User: The binder covers a helical surface of BnaA09g20090D, a Brassica protein, and is itself a nanobody.

Target sequence: MLQRQSYIRKNYVEAKSLLKAEFQRRSAELNEQFKRKHDDVEAEYTAKNSDHTSSLRMFSNLHLELDKSQRQSEIEKNYEEENSLLTAELKRRRAEVYEEFKRKHDDIEAEYTSSYPSSAHCPMPQPR

Starting nanobody: QVQLVESGGGLVQAEGSLRLSCLVSGDTFGTNPEGWYRQAPGKQREFVARILSNSGLQYADSVRGRFTISKDNSKKTLYLQMGSLQPEDTAVYYCRLRGDGLYWGQGTQVTVSS

How do they meet?

Advisor: With both chains numbered sequentially, not by an antibody scheme, the binder's CDR2 lies against target Asn31, Phe34, His38 and Tyr79, its CDR1 against target Glu80, and its CDR3 against target Glu76. Structures and outcomes are computed, not measured, with each effect coming from a comparison of predicted interfaces.

User: What does p.Ser53Asp+p.Asn54Phe+p.Arg98His do to the binder?

Advisor: Predicted affinity falls sharply, and no reliable pose emerges. In the starting design, Ser53 hydrogen-bonds to target Glu80, Asn54 bonds to target Asn31 and Tyr79, and Arg98 forms a salt bridge with target Glu76. Aspartate may repel Glu80, and phenylalanine cannot make asparagine's bonds.

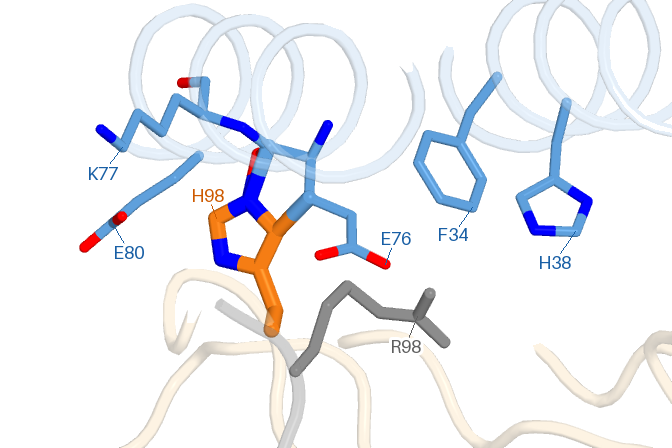
The p.Arg98His site near target Glu76, Lys77 and Glu80, with the old side chain gray, the new orange and target residues blue. Here and below, any dashes link polar atoms that lie close in one sampled model; only those that persist from model to model count as bonds in the text.

User: And p.Leu52Thr+p.Gly99Arg+p.Leu102Phe?

Advisor: This variant is predicted to destabilize the complex greatly, leaving its placement uncertain. Originally, Leu52 nestles against target Asn31, Phe34 and Tyr79, Gly99's backbone bonds to target Glu76, and Leu102 rests on target Leu66. Smaller, polar threonine probably suits the aromatic patch poorly, though any of the edits could be responsible.

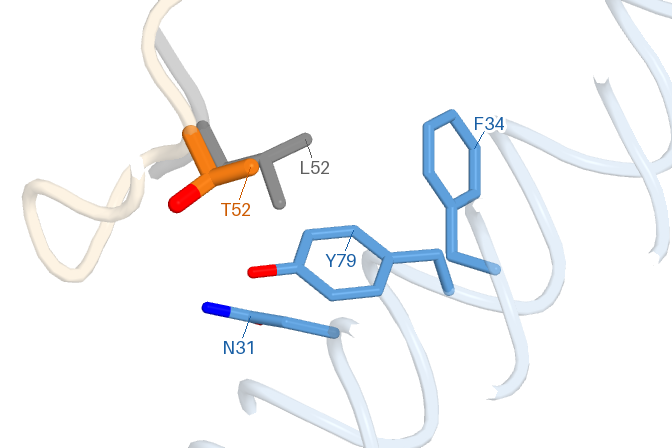
The p.Leu52Thr edit, overlaid on the earlier pose, with target Asn31, Phe34 and Tyr79.

User: What about p.Arg50Gln+p.Ser53Thr+p.Asn54Leu, all in CDR2?

Advisor: Predicted affinity drops steeply, without a dependable pose. Arg50 normally lies along target Phe34 and His38, hydrogen-bonding to the histidine. Glutamine has less reach and no charge, leucine gives up Asn54's polar group, and threonine may crowd Ser53's spot.

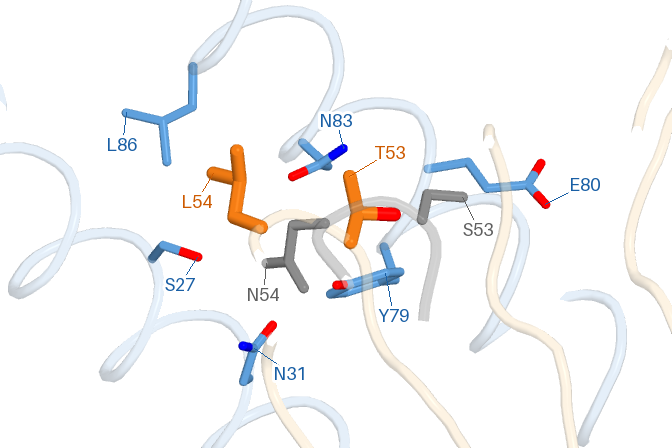
The p.Asn54Leu and p.Ser53Thr sites near target Asn31, Tyr79 and Glu80.

User: How does p.Pro33Ile+p.Gly56Ile fare?

Advisor: It is predicted to stabilize the complex and becomes the working design. In CDR1, Pro33 contacts target Glu80, whereas Ile33 reaches target Glu76 too. CDR2's Ile56 only grazes target Asn31, as glycine does. Binder Arg96 gains a salt bridge to Glu76, and binder Arg98 adds contacts with target Ser73 and Lys77, while binder Asn54 loses its bond to Asn31. Fuller packing at 33 is a plausible cause, but neither edit appears alone.

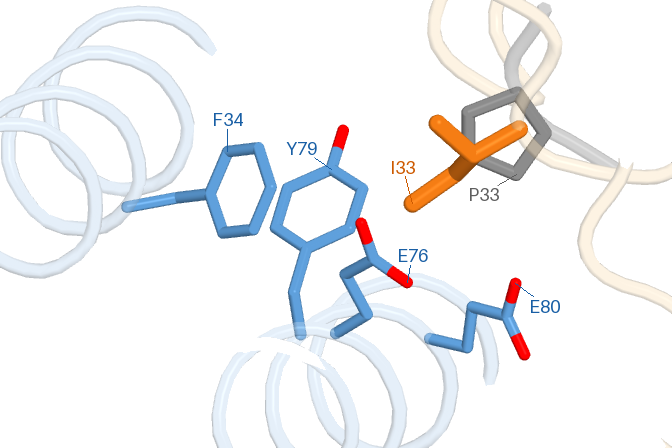
The p.Pro33Ile edit with target Phe34, Glu76, Tyr79 and Glu80.

User: On that background, what does p.Thr31His+p.Arg98Ala+p.Leu102Ala do?

Advisor: Predicted affinity rises, so these edits join the working design. Ala98 still touches target Glu76 but gives up arginine's salt bridge and its contacts with target Ser73 and Lys77. Binder His31 brushes target Glu80, where threonine has no lasting contact, and position 102 stays marginal. Binder Asn32 gains hydrogen bonds to Glu80, Ile33 shifts from Glu80 to target Tyr79, and binder Asn54 loses its bond to Tyr79. Trimming CDR3 may let the loops settle differently, with binder Arg96 still pairing with Glu76.

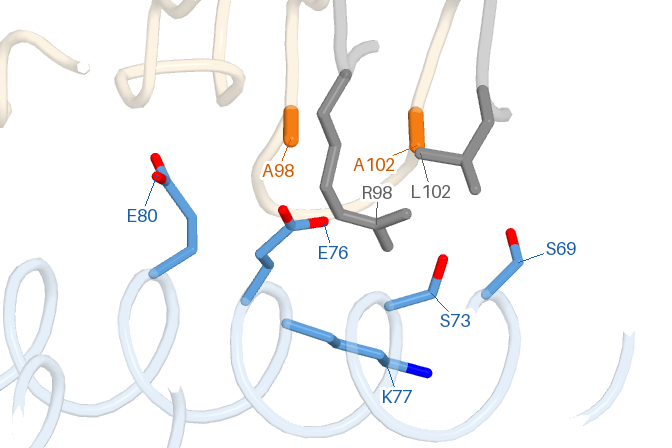
The p.Arg98Ala and p.Leu102Ala edits near target Ser73, Glu76 and Lys77.

User: What about p.Arg50Trp+p.Ser53Asn+p.Ile56Ser?

Advisor: Strong destabilization is predicted, with no trustworthy pose. In the working design, Ser53 now bonds to target Tyr79 and Asn83, and Ile56 is peripheral. Asparagine may be too long for serine's place, and rigid tryptophan may not follow Arg50's path along target Phe34 and His38.

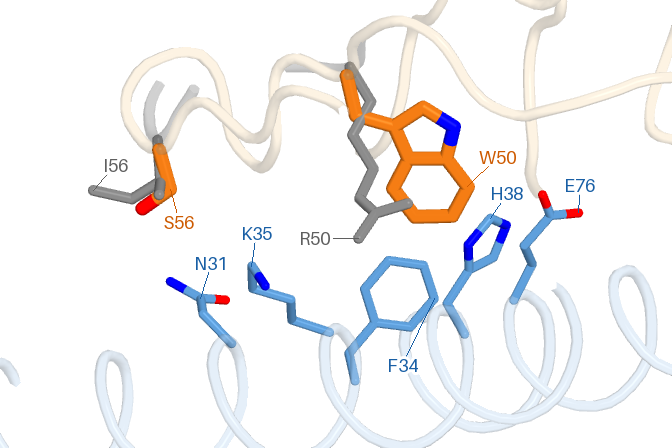
The p.Arg50Trp and p.Ile56Ser edits, overlaid on the earlier pose, near target Asn31, Phe34 and His38.

User: And p.Leu52Val+p.Asp100Asn?

Advisor: Predicted affinity falls. Val52 keeps target Phe34 and Tyr79 but no longer reaches target Asn31, while CDR3's position 100 stays at the fringe. Hydrogen bonds vanish between binder Asn32's backbone and target Glu80, binder Ser53 and target Asn83, and binder Asn54 and target Ser27. Leucine's extra carbon may help seat CDR2.

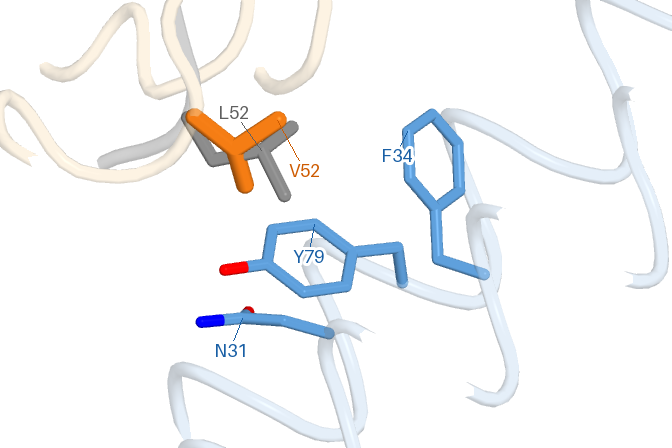
The p.Leu52Val edit with target Asn31, Phe34 and Tyr79.

User: What does p.Arg50Asn+p.Asn54Phe+p.Asp100Tyr do?

Advisor: It is predicted to destabilize the complex severely, and its pose is unresolved. Asparagine at 50 is probably too short to span target Phe34 and His38, and phenylalanine cannot keep Asn54's current bonds to target Ser27 and Asn31. Asp100 has little contact to lose.

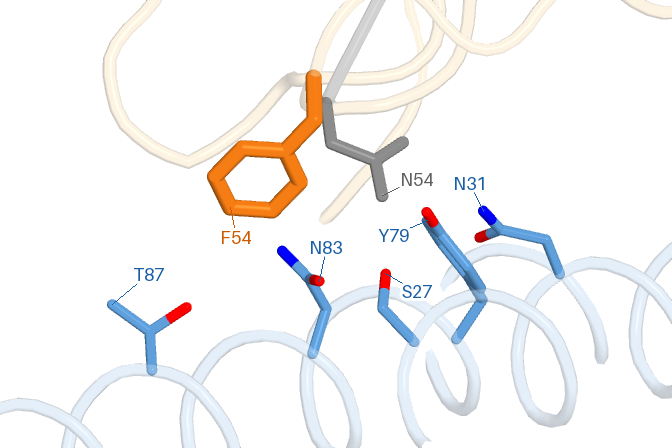
The p.Asn54Phe edit, overlaid on the earlier pose, near target Ser27, Asn31 and Tyr79.

User: How about p.Gly30Arg+p.Leu52Gly+p.Arg96Ser?

Advisor: Predicted affinity plunges, with no credible pose. The variant removes both Leu52's side chain from the aromatic patch and the Arg96 group that bonds to target Ser73 and Glu76. Either loss could matter, as could added bulk at CDR1's Gly30, which skims target Glu80.

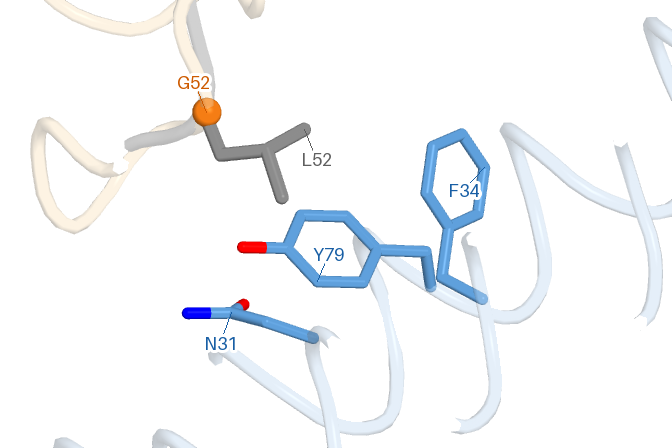
The p.Leu52Gly edit, overlaid on the earlier pose, with target Asn31, Phe34 and Tyr79.

User: And p.Gly30Thr+p.Ser53Asp+p.Asn54Gly?

Advisor: A large fall in affinity is predicted, and the binder finds no convincing position. Glycine cannot supply Asn54's side-chain bonds, and aspartate replaces the hydroxyl serving target Tyr79 and Asn83 with a charge. The part played by Thr30 is unclear.

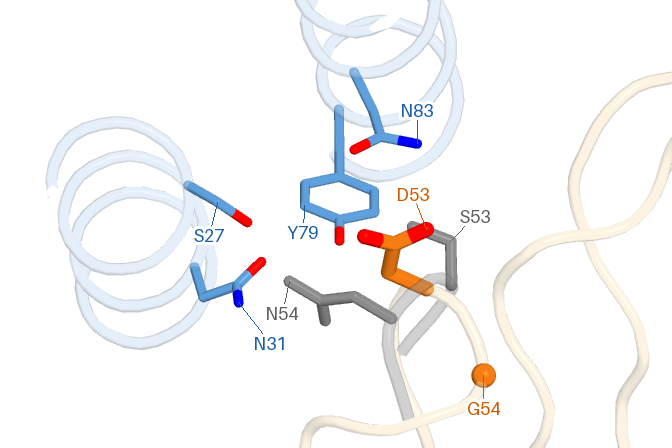
The p.Ser53Asp and p.Asn54Gly edits, overlaid on the earlier pose, with target Ser27, Asn31, Tyr79 and Asn83.

User: What about p.Arg50Gln+p.Leu52Phe+p.Gln58Tyr?

Advisor: The complex is predicted to be far less stable, its geometry uncertain. In the working design, CDR2's Gln58 bonds to the backbone of target Asn31 and leans on target Lys35. Rings at 52 and 58 may crowd this area, while Arg50's reach is lost.

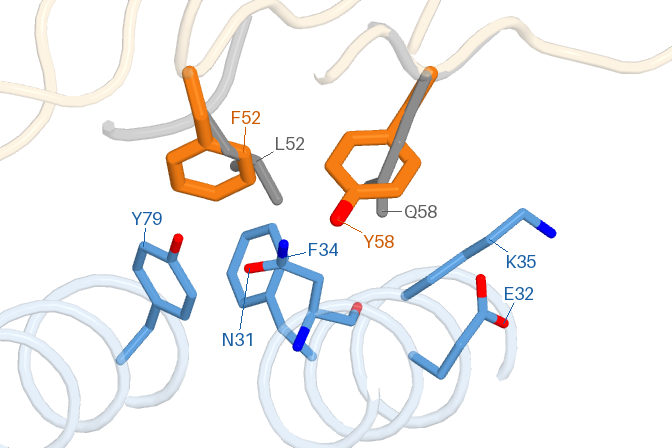
The p.Gln58Tyr and p.Leu52Phe edits, overlaid on the earlier pose, near target Asn31, Phe34 and Lys35.

User: And p.Arg50Tyr+p.Ser53Met+p.Gly99Pro?

Advisor: Predicted affinity falls a long way, with no settled pose. Gly99 currently makes a backbone-to-backbone hydrogen bond with target Lys77, which proline, rigid and lacking an amide hydrogen, could disrupt. Methionine also lacks Ser53's hydroxyl, and tyrosine may not reproduce Arg50's bond to target His38.

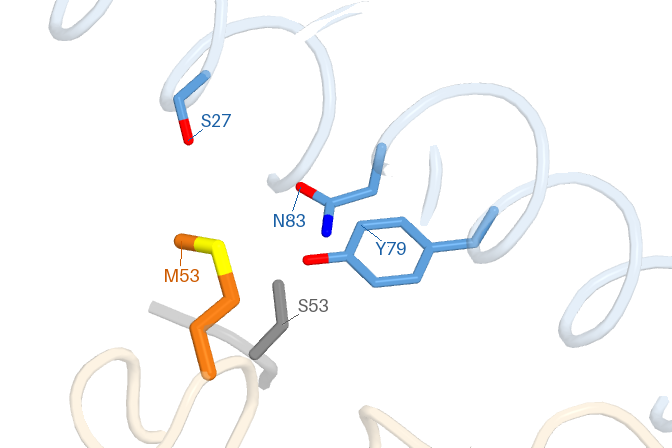
The p.Ser53Met edit, overlaid on the earlier pose, with target Ser27, Tyr79 and Asn83.

User: What does p.Phe29Leu+p.Asp100Arg do?

Advisor: Predicted affinity is essentially unchanged, and the working design stays. CDR1's position 29 makes no lasting contact either way, and Arg100, like aspartate, only skims target Lys77 and Glu80, which may explain why reversing the charge matters little. Bonds from binder Ser53 to target Tyr79 and binder Asn54 to target Asn31 disappear without evident cost.

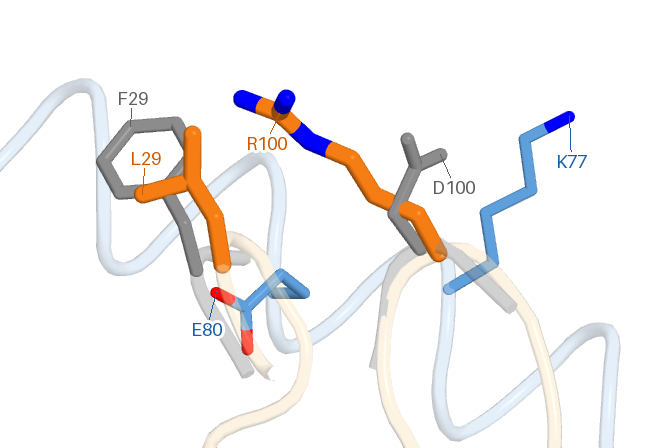
The p.Asp100Arg and p.Phe29Leu edits with target Lys77 and Glu80.

User: How about p.Arg50Asn+p.Gln58Ser?

Advisor: This pair is predicted to destabilize the complex heavily, yielding no reliable pose. Both side chains shorten, probably pulling back from target Phe34 and His38 at position 50, and from target Asn31 and Lys35 at 58.

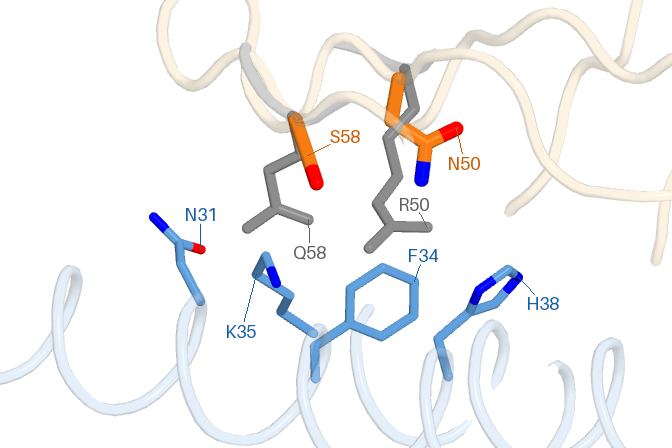
The p.Gln58Ser and p.Arg50Asn edits, overlaid on the earlier pose, with target Asn31, Phe34, Lys35 and His38.

User: And p.Gly30Arg+p.Gly99Val?

Advisor: Predicted affinity drops sharply, and the pose is indeterminate. Gly30 sits near target Glu80, and Gly99 bonds to target Lys77's backbone. Either site may need glycine's small size or flexibility.

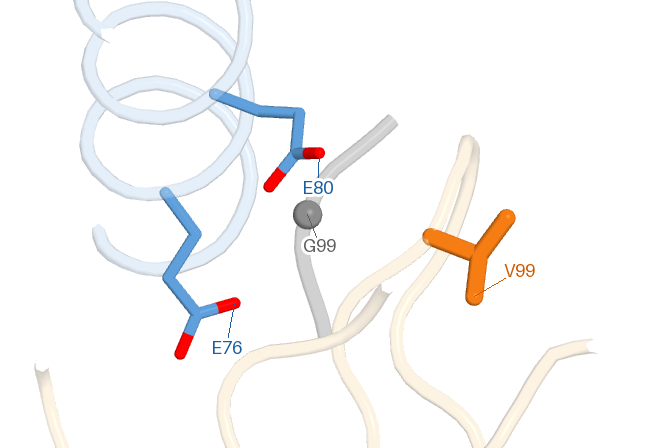
The p.Gly99Val edit, overlaid on the earlier pose, with target Glu76 and Glu80.

User: Which design is best overall?

Advisor: The one carrying p.Thr31His+p.Pro33Ile+p.Gly56Ile+p.Arg98Ala+p.Leu102Ala. Its predicted affinity is far above the start's, though the modelled interface is only moderately certain.

Final nanobody: QVQLVESGGGLVQAEGSLRLSCLVSGDTFGHNIEGWYRQAPGKQREFVARILSNSILQYADSVRGRFTISKDNSKKTLYLQMGSLQPEDTAVYYCRLAGDGAYWGQGTQVTVSS

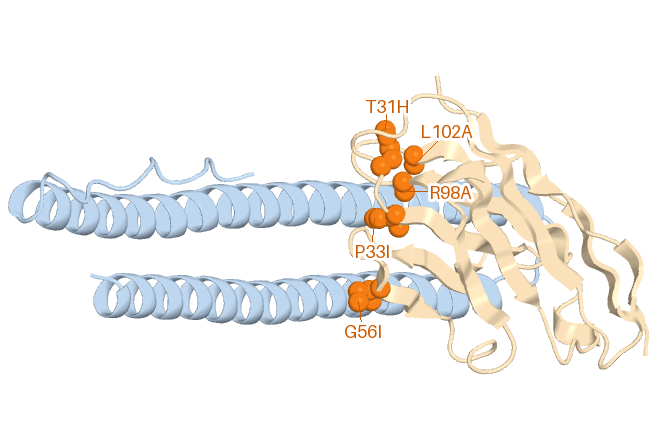
The final complex, target pale blue and binder pale orange, with side chains that differ from the start as orange spheres.

User: So what does this target want from a binder?

Advisor: The predictions favor aliphatic side chains, Ile33 and Leu52, against target Phe34 and Tyr79, with a long Arg50 reaching target His38. Around them, they favor neutral hydrogen-bonding residues: binder Ser53, Asn54 and Gln58 for target Ser27, Asn31, Tyr79 and Asn83, and binder Asn32 for target Glu80. Binder Arg96 supplies the positive charge for target Glu76, so position 98 can be small. The binder's framework extends the interface, with Tyr37 and Phe47 at target His38, Gln39 and Gln44 at target Glu65, and Arg45 at target Lys68.

The predictions argue against replacing binder Arg50, Ser53 or Asn54, resizing Leu52, or adding side chains at Gly30 and Gly99, while positions 29 and 100 look more tolerant. Every variant combines edits, so these preferences for individual positions remain inferences.